# Nanobody Substitutions Against a DUF1905 Protein

The target is a bacterial DUF1905 domain-containing protein.

Target sequence: MTFTFDARLWRWREGSWFFVTLPHDVSDEIDDATAGMTGGFGAVKVAVRVGATEWSTSIFPSKEEKSFVLPVKKAVRSAEDLHEGSTTTFQLTLV

Starting nanobody, numbered sequentially along the chain: QVQLQESGGGLVQPGGSLRLSCAASGTNLRYRYNGWYRQAPGKERELVASITPWGLTDYAESVEGRFTISRDNVKNTLYLQMNSLKPEDTAMYYCRDLNTGSWGQGTQVTVSS

Computed backbone of the complex, before any changes:
């Protein structure tokens, strides 16, 4: 089950953590597909692709964003030249 | 009020190890972003390691592979395991609750031959 969406990279203000917020419709579909099967803190394991870079991670429910957030690690940001405020296309596959 | 108390600092030889502890009260660390900072003489305070509410960790390049941040939710305590210590790691180390911005008082780490 694969989702494709555009999202803007944002930085958590007090640290070096970078995230994208999933669109609400994508987040709702993931909630429906994974009901009762989530890991700790409601985490959902995913495979992600941006440009030529693929990696595995988890998405996490965020009360502040009212959606899942996807952490974007430094190796990915460097490989795809992503910075705070960058918008790019994400392909996300439930695993 | 949030109170953070660091301990575990001291004098250690190059190549040695220390484990720093940060006991928290007035907050639960398990739902917070937390971090360890350090300040060497004549330098600005820098973030050394951080941990998210979900347990994701990140490290300054200068300590990656040698330091490990962790959190014990039962003891409400943040840890920094420091291995393969170098003289350049000599600094005052502070824990911080990144959500509130609260600082501990610091614990001195001295790496000397």
């Amino acid at each position: 089950m694969t989702f494709t969406f555009d999202a803007r990279l944002w930085r958590w203000r007090e640290g070096s953590w970078f995230f994208v917020t999933l669109p609400h419709d994508v987040s709702d579909e993931i909630d429906d597909a994974t009901a009762g099967m989530t890991g700790g803190f409601g985490a959902v394991k995913v495979a992600v692709r941006v440009g030529a870079t693929e990696w595995s991670t988890s998405i996490f429910p965020s009360k502040e964003e009212k959606s899942f957030v996807l952490p974007v690690k430094k190796a990915v940001r460097s490989a795809e030249d992503l910075h705070e405020g960058s918008t790019t296309t994400f392909q996300l596959t439930l695993v | 009020q949030v109170q953070l108390q660091e301990s575990g600092g001291g004098l250690v030889q190059p190549g040695g190890s220390l484990r720093l502890s940060c006991a928290a009260s007035g907050t639960n660390l398990r739902y917070r972003y937390n971090g360890w900072y350090r300040q060497a003489p004549g330098k600005e305070r820098e973030l050394v390691a951080s941990i998210t509410p979900w347990g994701l960790t990140d490290y300054a390049e200068s300590v990656e592979g040698r330091f490990t941040i962790s959190r014990d939710n039962v003891k409400n305590t943040l840890y920094l395991q420091m291995n393969s210590l170098k003289p350049e790691d000599t600094a005052m180390y502070y824990c911080r609750d990144l959500n509130t911005g609260s600082w501990g008082q610091g614990t001195q780490v001295t790496v000397s031959s």

All structures and effects on binding described here come from computer prediction, not from laboratory measurement.

## Trial 1: Y33F/W54F/L98G

Y33F/W54F/L98G ranks lower than the starting design, which remains the template (the best design so far). In the template, the binder's Tyr33 in CDR1 rests against target Trp12 and Trp17, and Leu98 in CDR3 also touches Trp12. Its Trp54, in CDR2, lies against target Phe19, Phe41, Phe60 and Val69. The variant has no reliable pose. All three side chains shrink, so lost hydrophobic contact is a plausible cause, but their effects cannot be separated here.

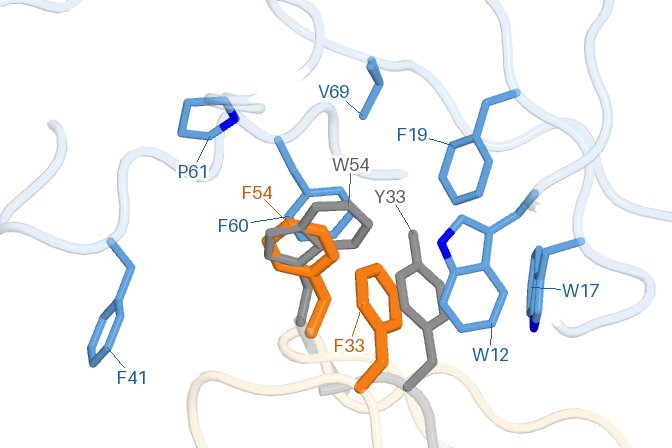
W54F and Y33F near target Trp12, Trp17, Phe19, Phe41 and Phe60, with old side chains in gray, new ones in orange and target residues in blue. The close-ups each come from a single predicted structure, whose polar contacts are dashed; the text goes by what most predictions agree on, which may be fewer bonds.

## Trial 2: R32S

With R32S, predicted affinity is essentially unchanged, and the template stays. Neither arginine nor serine at this CDR1 position makes a persistent contact with the target, which probably explains why removing a long, charged side chain matters so little.

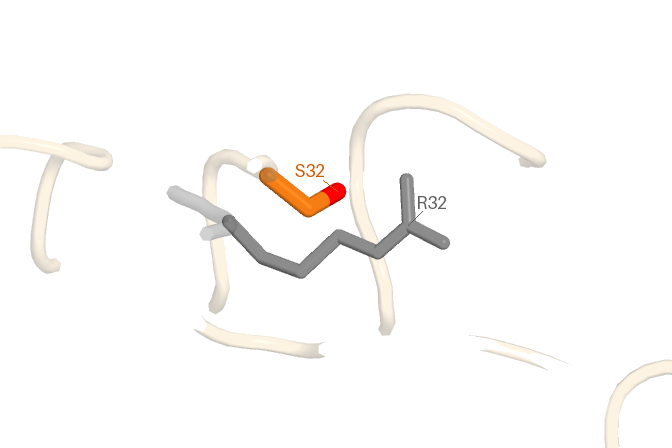
R32S, with no target residue near enough to be drawn.

## Trial 3: Y33F

Y33F alone is predicted to be harmless, though it offers no gain and is not adopted. The phenylalanine still packs against target Trp12 but loses Trp17, while a salt bridge appears between binder Glu61 and target Lys74. The tyrosine hydroxyl seems dispensable.

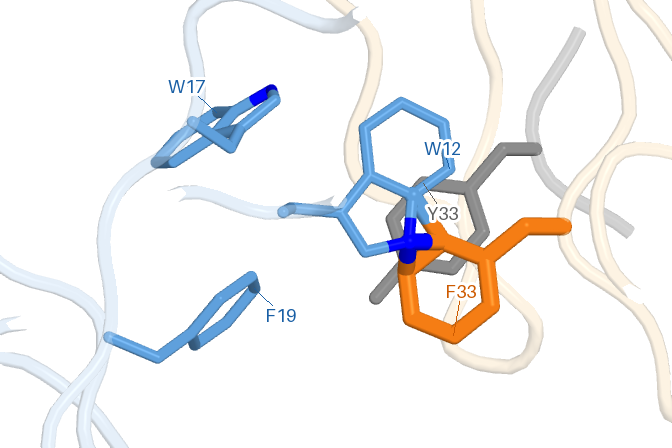
Y33F beside target Trp12, Trp17 and Phe19.

## Trial 4: L56G/T57F/L98V

This combination underperforms in silico and is dropped. In the template's CDR2, Leu56 packs against target Trp17, Phe60 and Pro71, while Thr57 only grazes Trp17. The variant cannot be placed with confidence. Glycine removes the side chain from a hydrophobic contact and makes the loop more flexible, but the ring added at binder position 57 or the shorter valine at 98 could also be responsible.

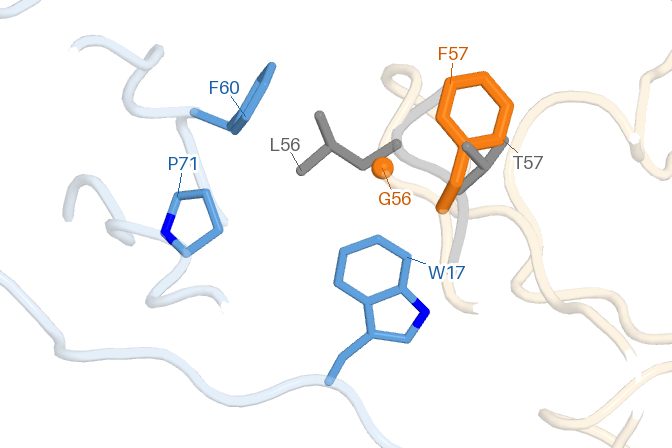
L56G and T57F, laid onto the template's pose, with target Trp17, Phe60 and Pro71.

## Trial 5: Y33R/S50T/R96Q

Y33R/S50T/R96Q is computed to be unfavorable, so the template is retained. The binder's Ser50 in CDR2 hydrogen-bonds to target Trp17, and its Arg96 in CDR3 forms a salt bridge with target Glu14. Glutamine cannot supply that charge, threonine adds a methyl group beside the hydrogen bond, and arginine replaces the aromatic ring at position 33. Without a dependable pose, any of these remains a possible cause.

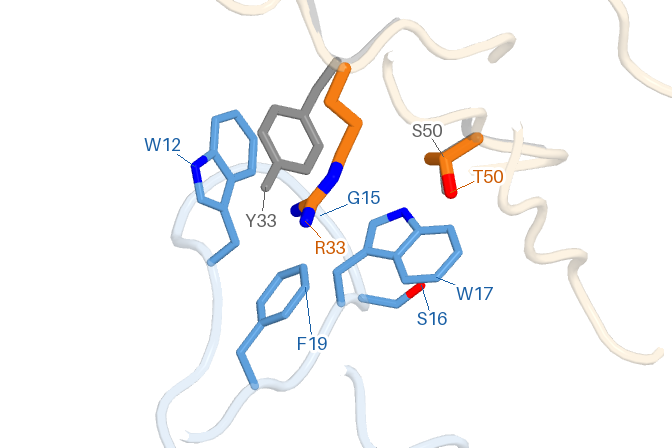
Y33R and S50T, laid onto the template's pose, near target Trp12, Ser16, Trp17 and Phe19.

## Trial 6: W54F

Predicted affinity decreases with W54F alone, and tryptophan is kept. No trustworthy pose emerges, but the smaller phenyl ring probably covers target Phe19, Phe41, Phe60 and Val69 less fully than the indole does. Being aromatic is evidently not enough here. This substitution may also have contributed to the result of trial 1.

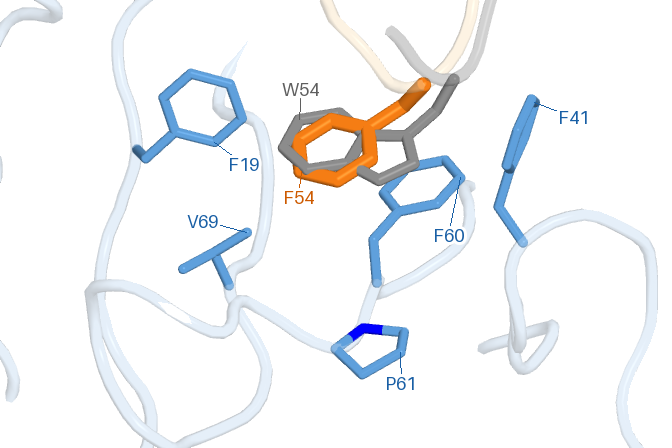
W54F among target Phe19, Phe41, Phe60 and Val69.

## Trial 7: N99W

N99W ranks lower and is set aside. The binder's Asn99, in CDR3, makes only a glancing contact with target Trp12. A tryptophan could in principle pack against that ring, yet the variant finds no convincing pose. This position may suit a small polar side chain better than a large hydrophobic one.

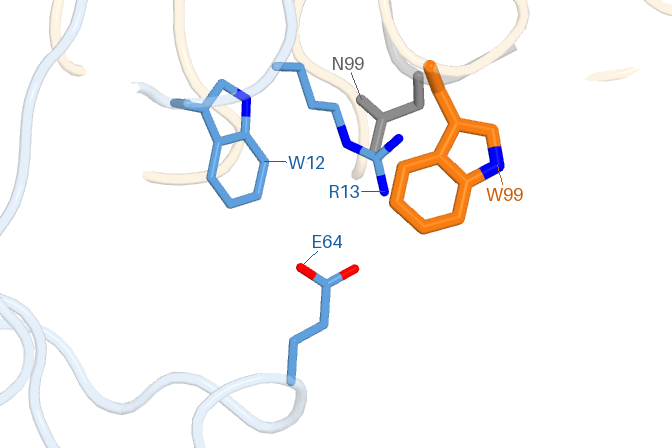
N99W near target Trp12, Arg13 and Glu64.

## Trial 8: L56Y

L56Y is predicted to be harmful, leaving the template in place. The binder's leucine fits against target Trp17, Phe60 and Pro71, whereas the tyrosine variant has no well-defined placement. A longer, rigid ring with a polar tip may fit poorly between those residues, even though two of them are aromatic themselves.

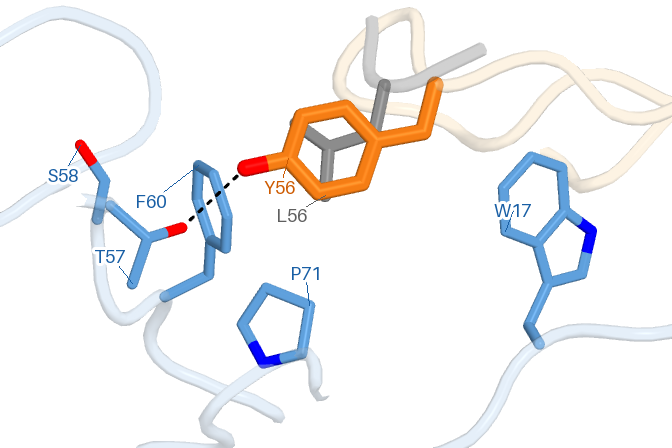
L56Y beside target Trp17, Phe60 and Pro71.

## Trial 9: Y33L

Y33L ranks about level with the template and is not carried forward. Leucine could preserve some of the tyrosine's hydrophobic contact with target Trp12 and Trp17. The pose is uncertain, however, so the tie is only weak evidence that an aliphatic side chain can do the ring's job.

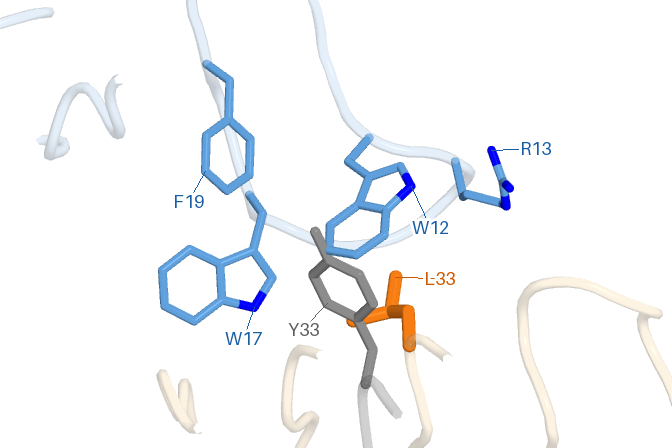
Y33L near target Trp12, Trp17 and Phe19.

## Trial 10: L98E

With L98E, predicted affinity increases sharply, and the variant becomes the template. Leucine packed against target Trp12. Glutamate instead lies along target Gly15 and Ser16, hydrogen-bonding to both the backbone and the side chain of Ser16. A carboxylate is a good acceptor for the backbone amide and hydroxyl groups that such a loop presents, and this anchoring likely underlies the gain.

The surrounding interface also adjusts. The binder's Tyr33 gains packing with target Phe19, framework Leu47 with Ser16, and Ser50 with Trp17. In exchange, binder Trp54 loses target Val69, Leu56 loses Phe60, and Asp58 gives up its hydrogen bond to Ser16.

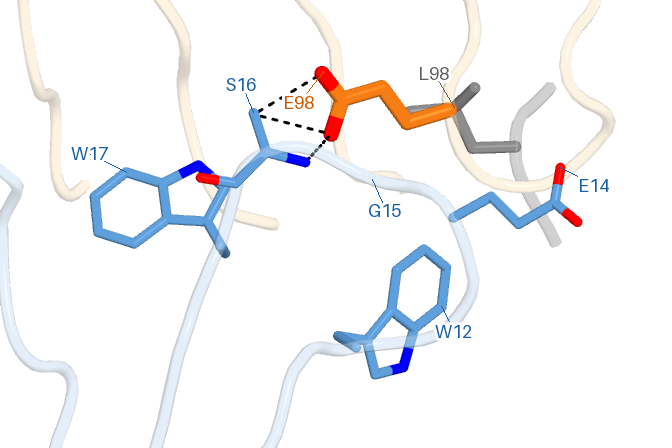
L98E with target Trp12, Glu14, Gly15, Ser16 and Trp17.

## Trial 11: W54F/E98F/N99D

W54F/E98F/N99D ranks far lower than the new template and is discarded. The pose shifts, and binder Phe54 touches target Trp12 and Phe60 where tryptophan touched Phe19 and Phe60. Binder Phe98 keeps contact with target Gly15 but loses the hydrogen bonds to Ser16. The template's Asn99 packs against target Trp12 and bonds through its backbone to Arg13, while Asp99 forms a salt bridge with Arg13 instead.

Binder Tyr33 also leaves target Phe19 for the Arg13 to Ser16 stretch, and Ser50 loses Trp17. A new salt bridge is thus no guarantee of a better design when other contacts give way.

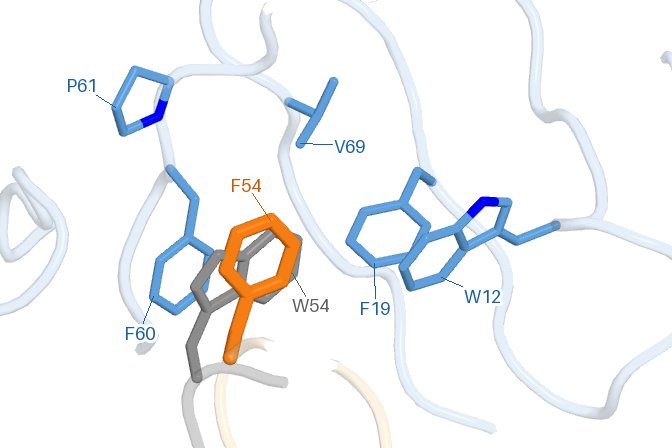
W54F with target Trp12, Phe19, Phe60 and Val69.

## Trial 12: I51W/T52L/E98Y

This variant underperforms badly in silico, and the template stands. In the binder's CDR2, Ile51 has little contact with target Trp17, while Thr52 packs against it. Both become larger, and tyrosine replaces the carboxylate that holds target Ser16. No credible pose results. Crowding in CDR2 and loss of the glutamate's hydrogen bonds are both reasonable explanations.

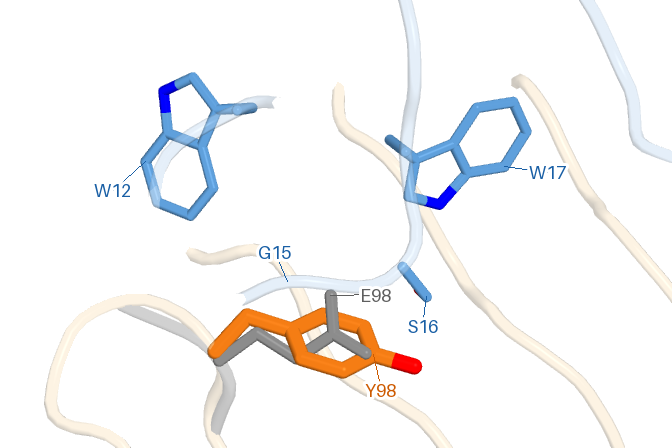
E98Y, laid onto the template's pose, near target Trp12, Gly15, Ser16 and Trp17.

## Trial 13: N28I/Y33F/E98L

N28I/Y33F/E98L is computed to be strongly unfavorable and is not kept. Binder position 28, in CDR1, stays out of steady contact, and Phe33 retains target Trp12 and Phe19 but not Trp17. Leu98 returns to target Trp12, abandoning Ser16. Binder Leu47, Ser50 and Leu56 lose packing on target Ser16, Trp17 and Lys73, respectively.

New contacts, including hydrogen bonds from binder Tyr37 to target Glu14 and from Trp54 to the target's Pro61 backbone, do not compensate. Reversing the substitution of trial 10 is the likeliest cause, although it is not isolated here.

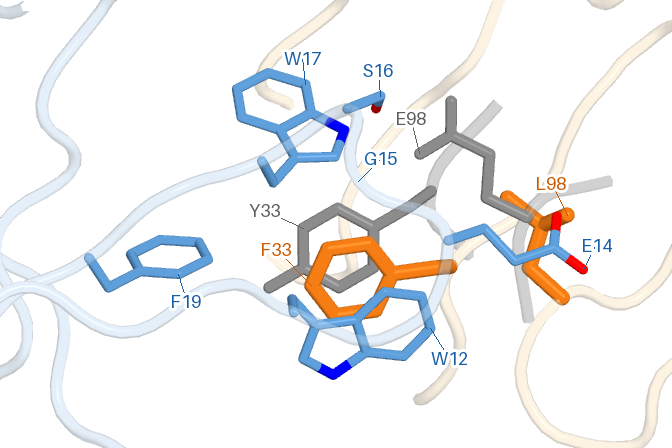
E98L and Y33F with target Trp12, Gly15, Ser16, Trp17 and Phe19.

## Trial 14: N99L

Predicted affinity decreases steeply with N99L, so asparagine stays. The binder's Asn99 packs against target Trp12 and makes a backbone hydrogen bond to Arg13. Leucine has the same backbone groups, yet its variant cannot be docked reliably. Together with N99W, this suggests that hydrophobic replacements disturb the local fit or the shape of CDR3.

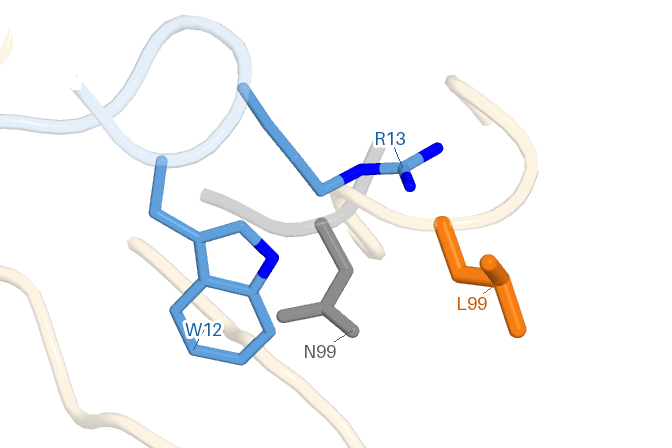
N99L beside target Trp12 and Arg13.

## Trial 15: Y31S/R32S/Y33F

Y31S/R32S/Y33F outperforms the template in silico and replaces it. Binder positions 31 and 32 have no lasting target contact before or after, and Phe33 packs against target Trp12, Trp17 and Phe19 just as tyrosine did. The contacts therefore do not explain the gain. R32S and Y33F were each neutral in the starting design, and Y31S has no separate test, so the credit belongs to the set.

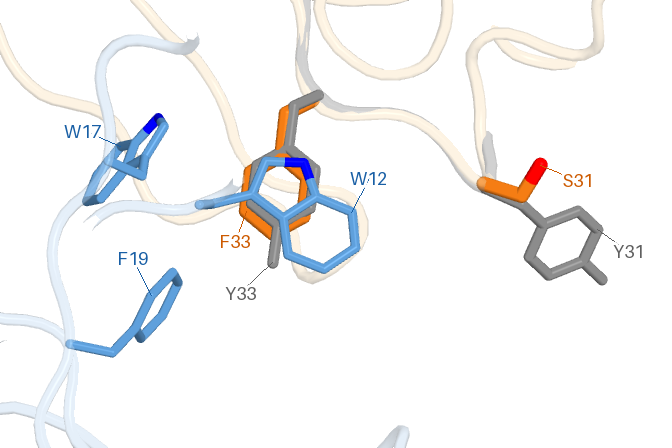
Y33F and Y31S, with target Trp12, Trp17 and Phe19.

## Trial 16: S50Q/T52V/R96K

S50Q/T52V/R96K is predicted to be very harmful and is rejected. In the template, Ser50 hydrogen-bonds to target Ser16 and Trp17, Thr52 packs against Trp17, and Arg96 bonds to the backbone of target Glu14. Glutamine is longer than serine, valine lacks threonine's hydroxyl, and lysine keeps arginine's charge but not its hydrogen-bonding geometry. The pose is too uncertain to show which difference matters.

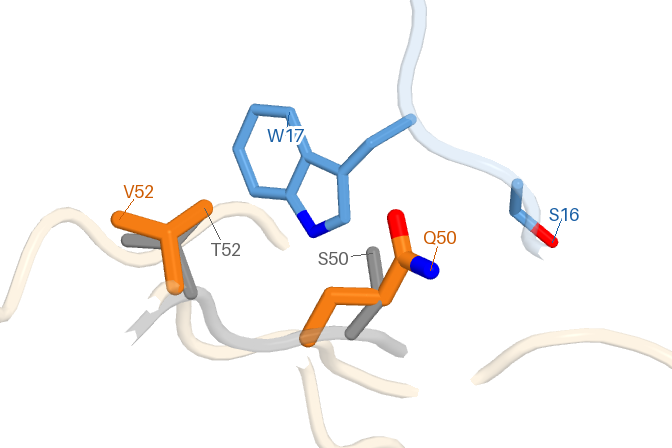
S50Q and T52V next to target Ser16 and Trp17.

## Trial 17: T57I

T57I ranks lower, and threonine is retained. Both residues make the same hydrogen bond from the binder's backbone to target Lys73, so the contacts leave the decline unexplained. Isoleucine may simply add hydrophobic surface where it finds no partner.

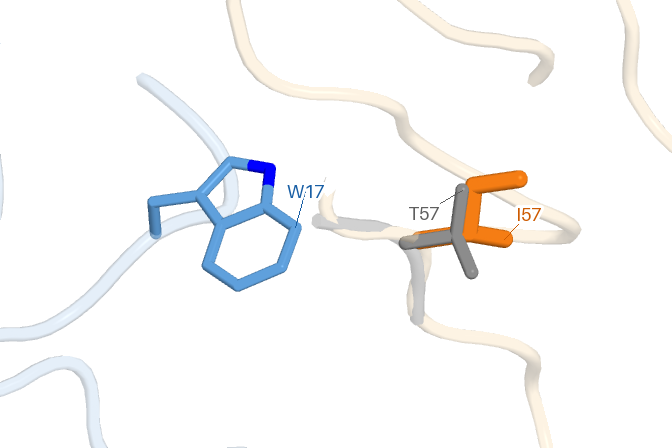
T57I near target Trp17.

## Trial 18: S50L/I51F/R96E

This combination ranks far lower, leaving the template unchanged. Leucine cannot make the side-chain hydrogen bonds available to binder Ser50 beside target Ser16 and Trp17, and phenylalanine enlarges a position that scarcely reaches the target. Glutamate at binder position 96 replaces a hydrogen-bond donor with a negative charge near target Glu14, inviting repulsion. With no secure pose, these remain inferences about the group.

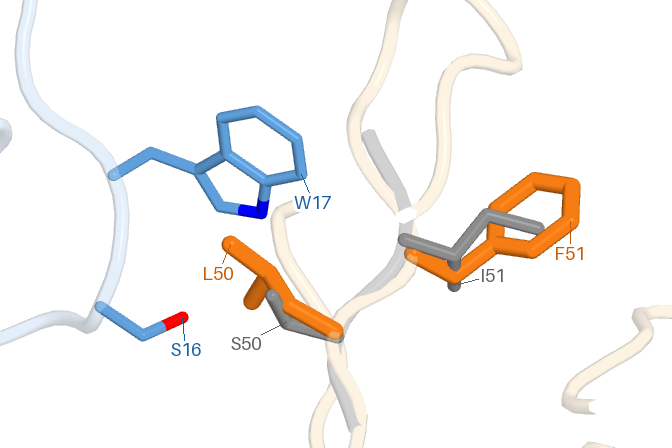
S50L and I51F, laid onto the template's pose, beside target Ser16 and Trp17.

## What the target wants from a binder

The best design comes from trial 15 and carries Y31S/R32S/Y33F/L98E. It ranks far higher than the starting nanobody, and its interface is predicted with confidence.

Final sequence: QVQLQESGGGLVQPGGSLRLSCAASGTNLRSSFNGWYRQAPGKERELVASITPWGLTDYAESVEGRFTISRDNVKNTLYLQMNSLKPEDTAMYYCRDENTGSWGQGTQVTVSS

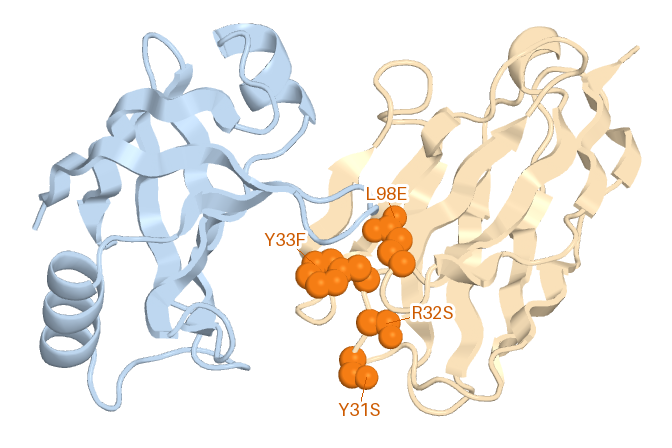
The whole final complex, with the target in pale blue, the binder in pale orange and side chains that differ from the start as orange spheres.

The predictions favor polar partners for the target's loop from Arg13 to Ser16. The best-supported choice is glutamate at binder position 98, hydrogen-bonded to target Ser16. Beside it, binder Asn99 meets target Trp12 and Arg13, and Arg96 bonds to the Glu14 backbone.

The target's aromatic surface favors well-fitted hydrophobic side chains. The binder's Trp54 covers target Phe19, Phe41 and Phe60, and Leu56 sits against Trp17, Pro71 and Lys73. Phenylalanine or tyrosine at binder position 33 contacts target Trp12, Trp17 and Phe19.

Small polar binder residues, Ser50 and Thr52, lie against target Trp17, while Leu47 touches Ser16. Binder Thr57 bonds to target Lys73, and Asp58 to the Lys74 backbone. Ser50, Thr52 and Arg96 were changed only in combinations, so their individual requirements are less certain.

The predictions argue against shrinking binder Trp54 to phenylalanine, enlarging Leu56 to tyrosine, or placing hydrophobic side chains at positions 57, 98 and 99.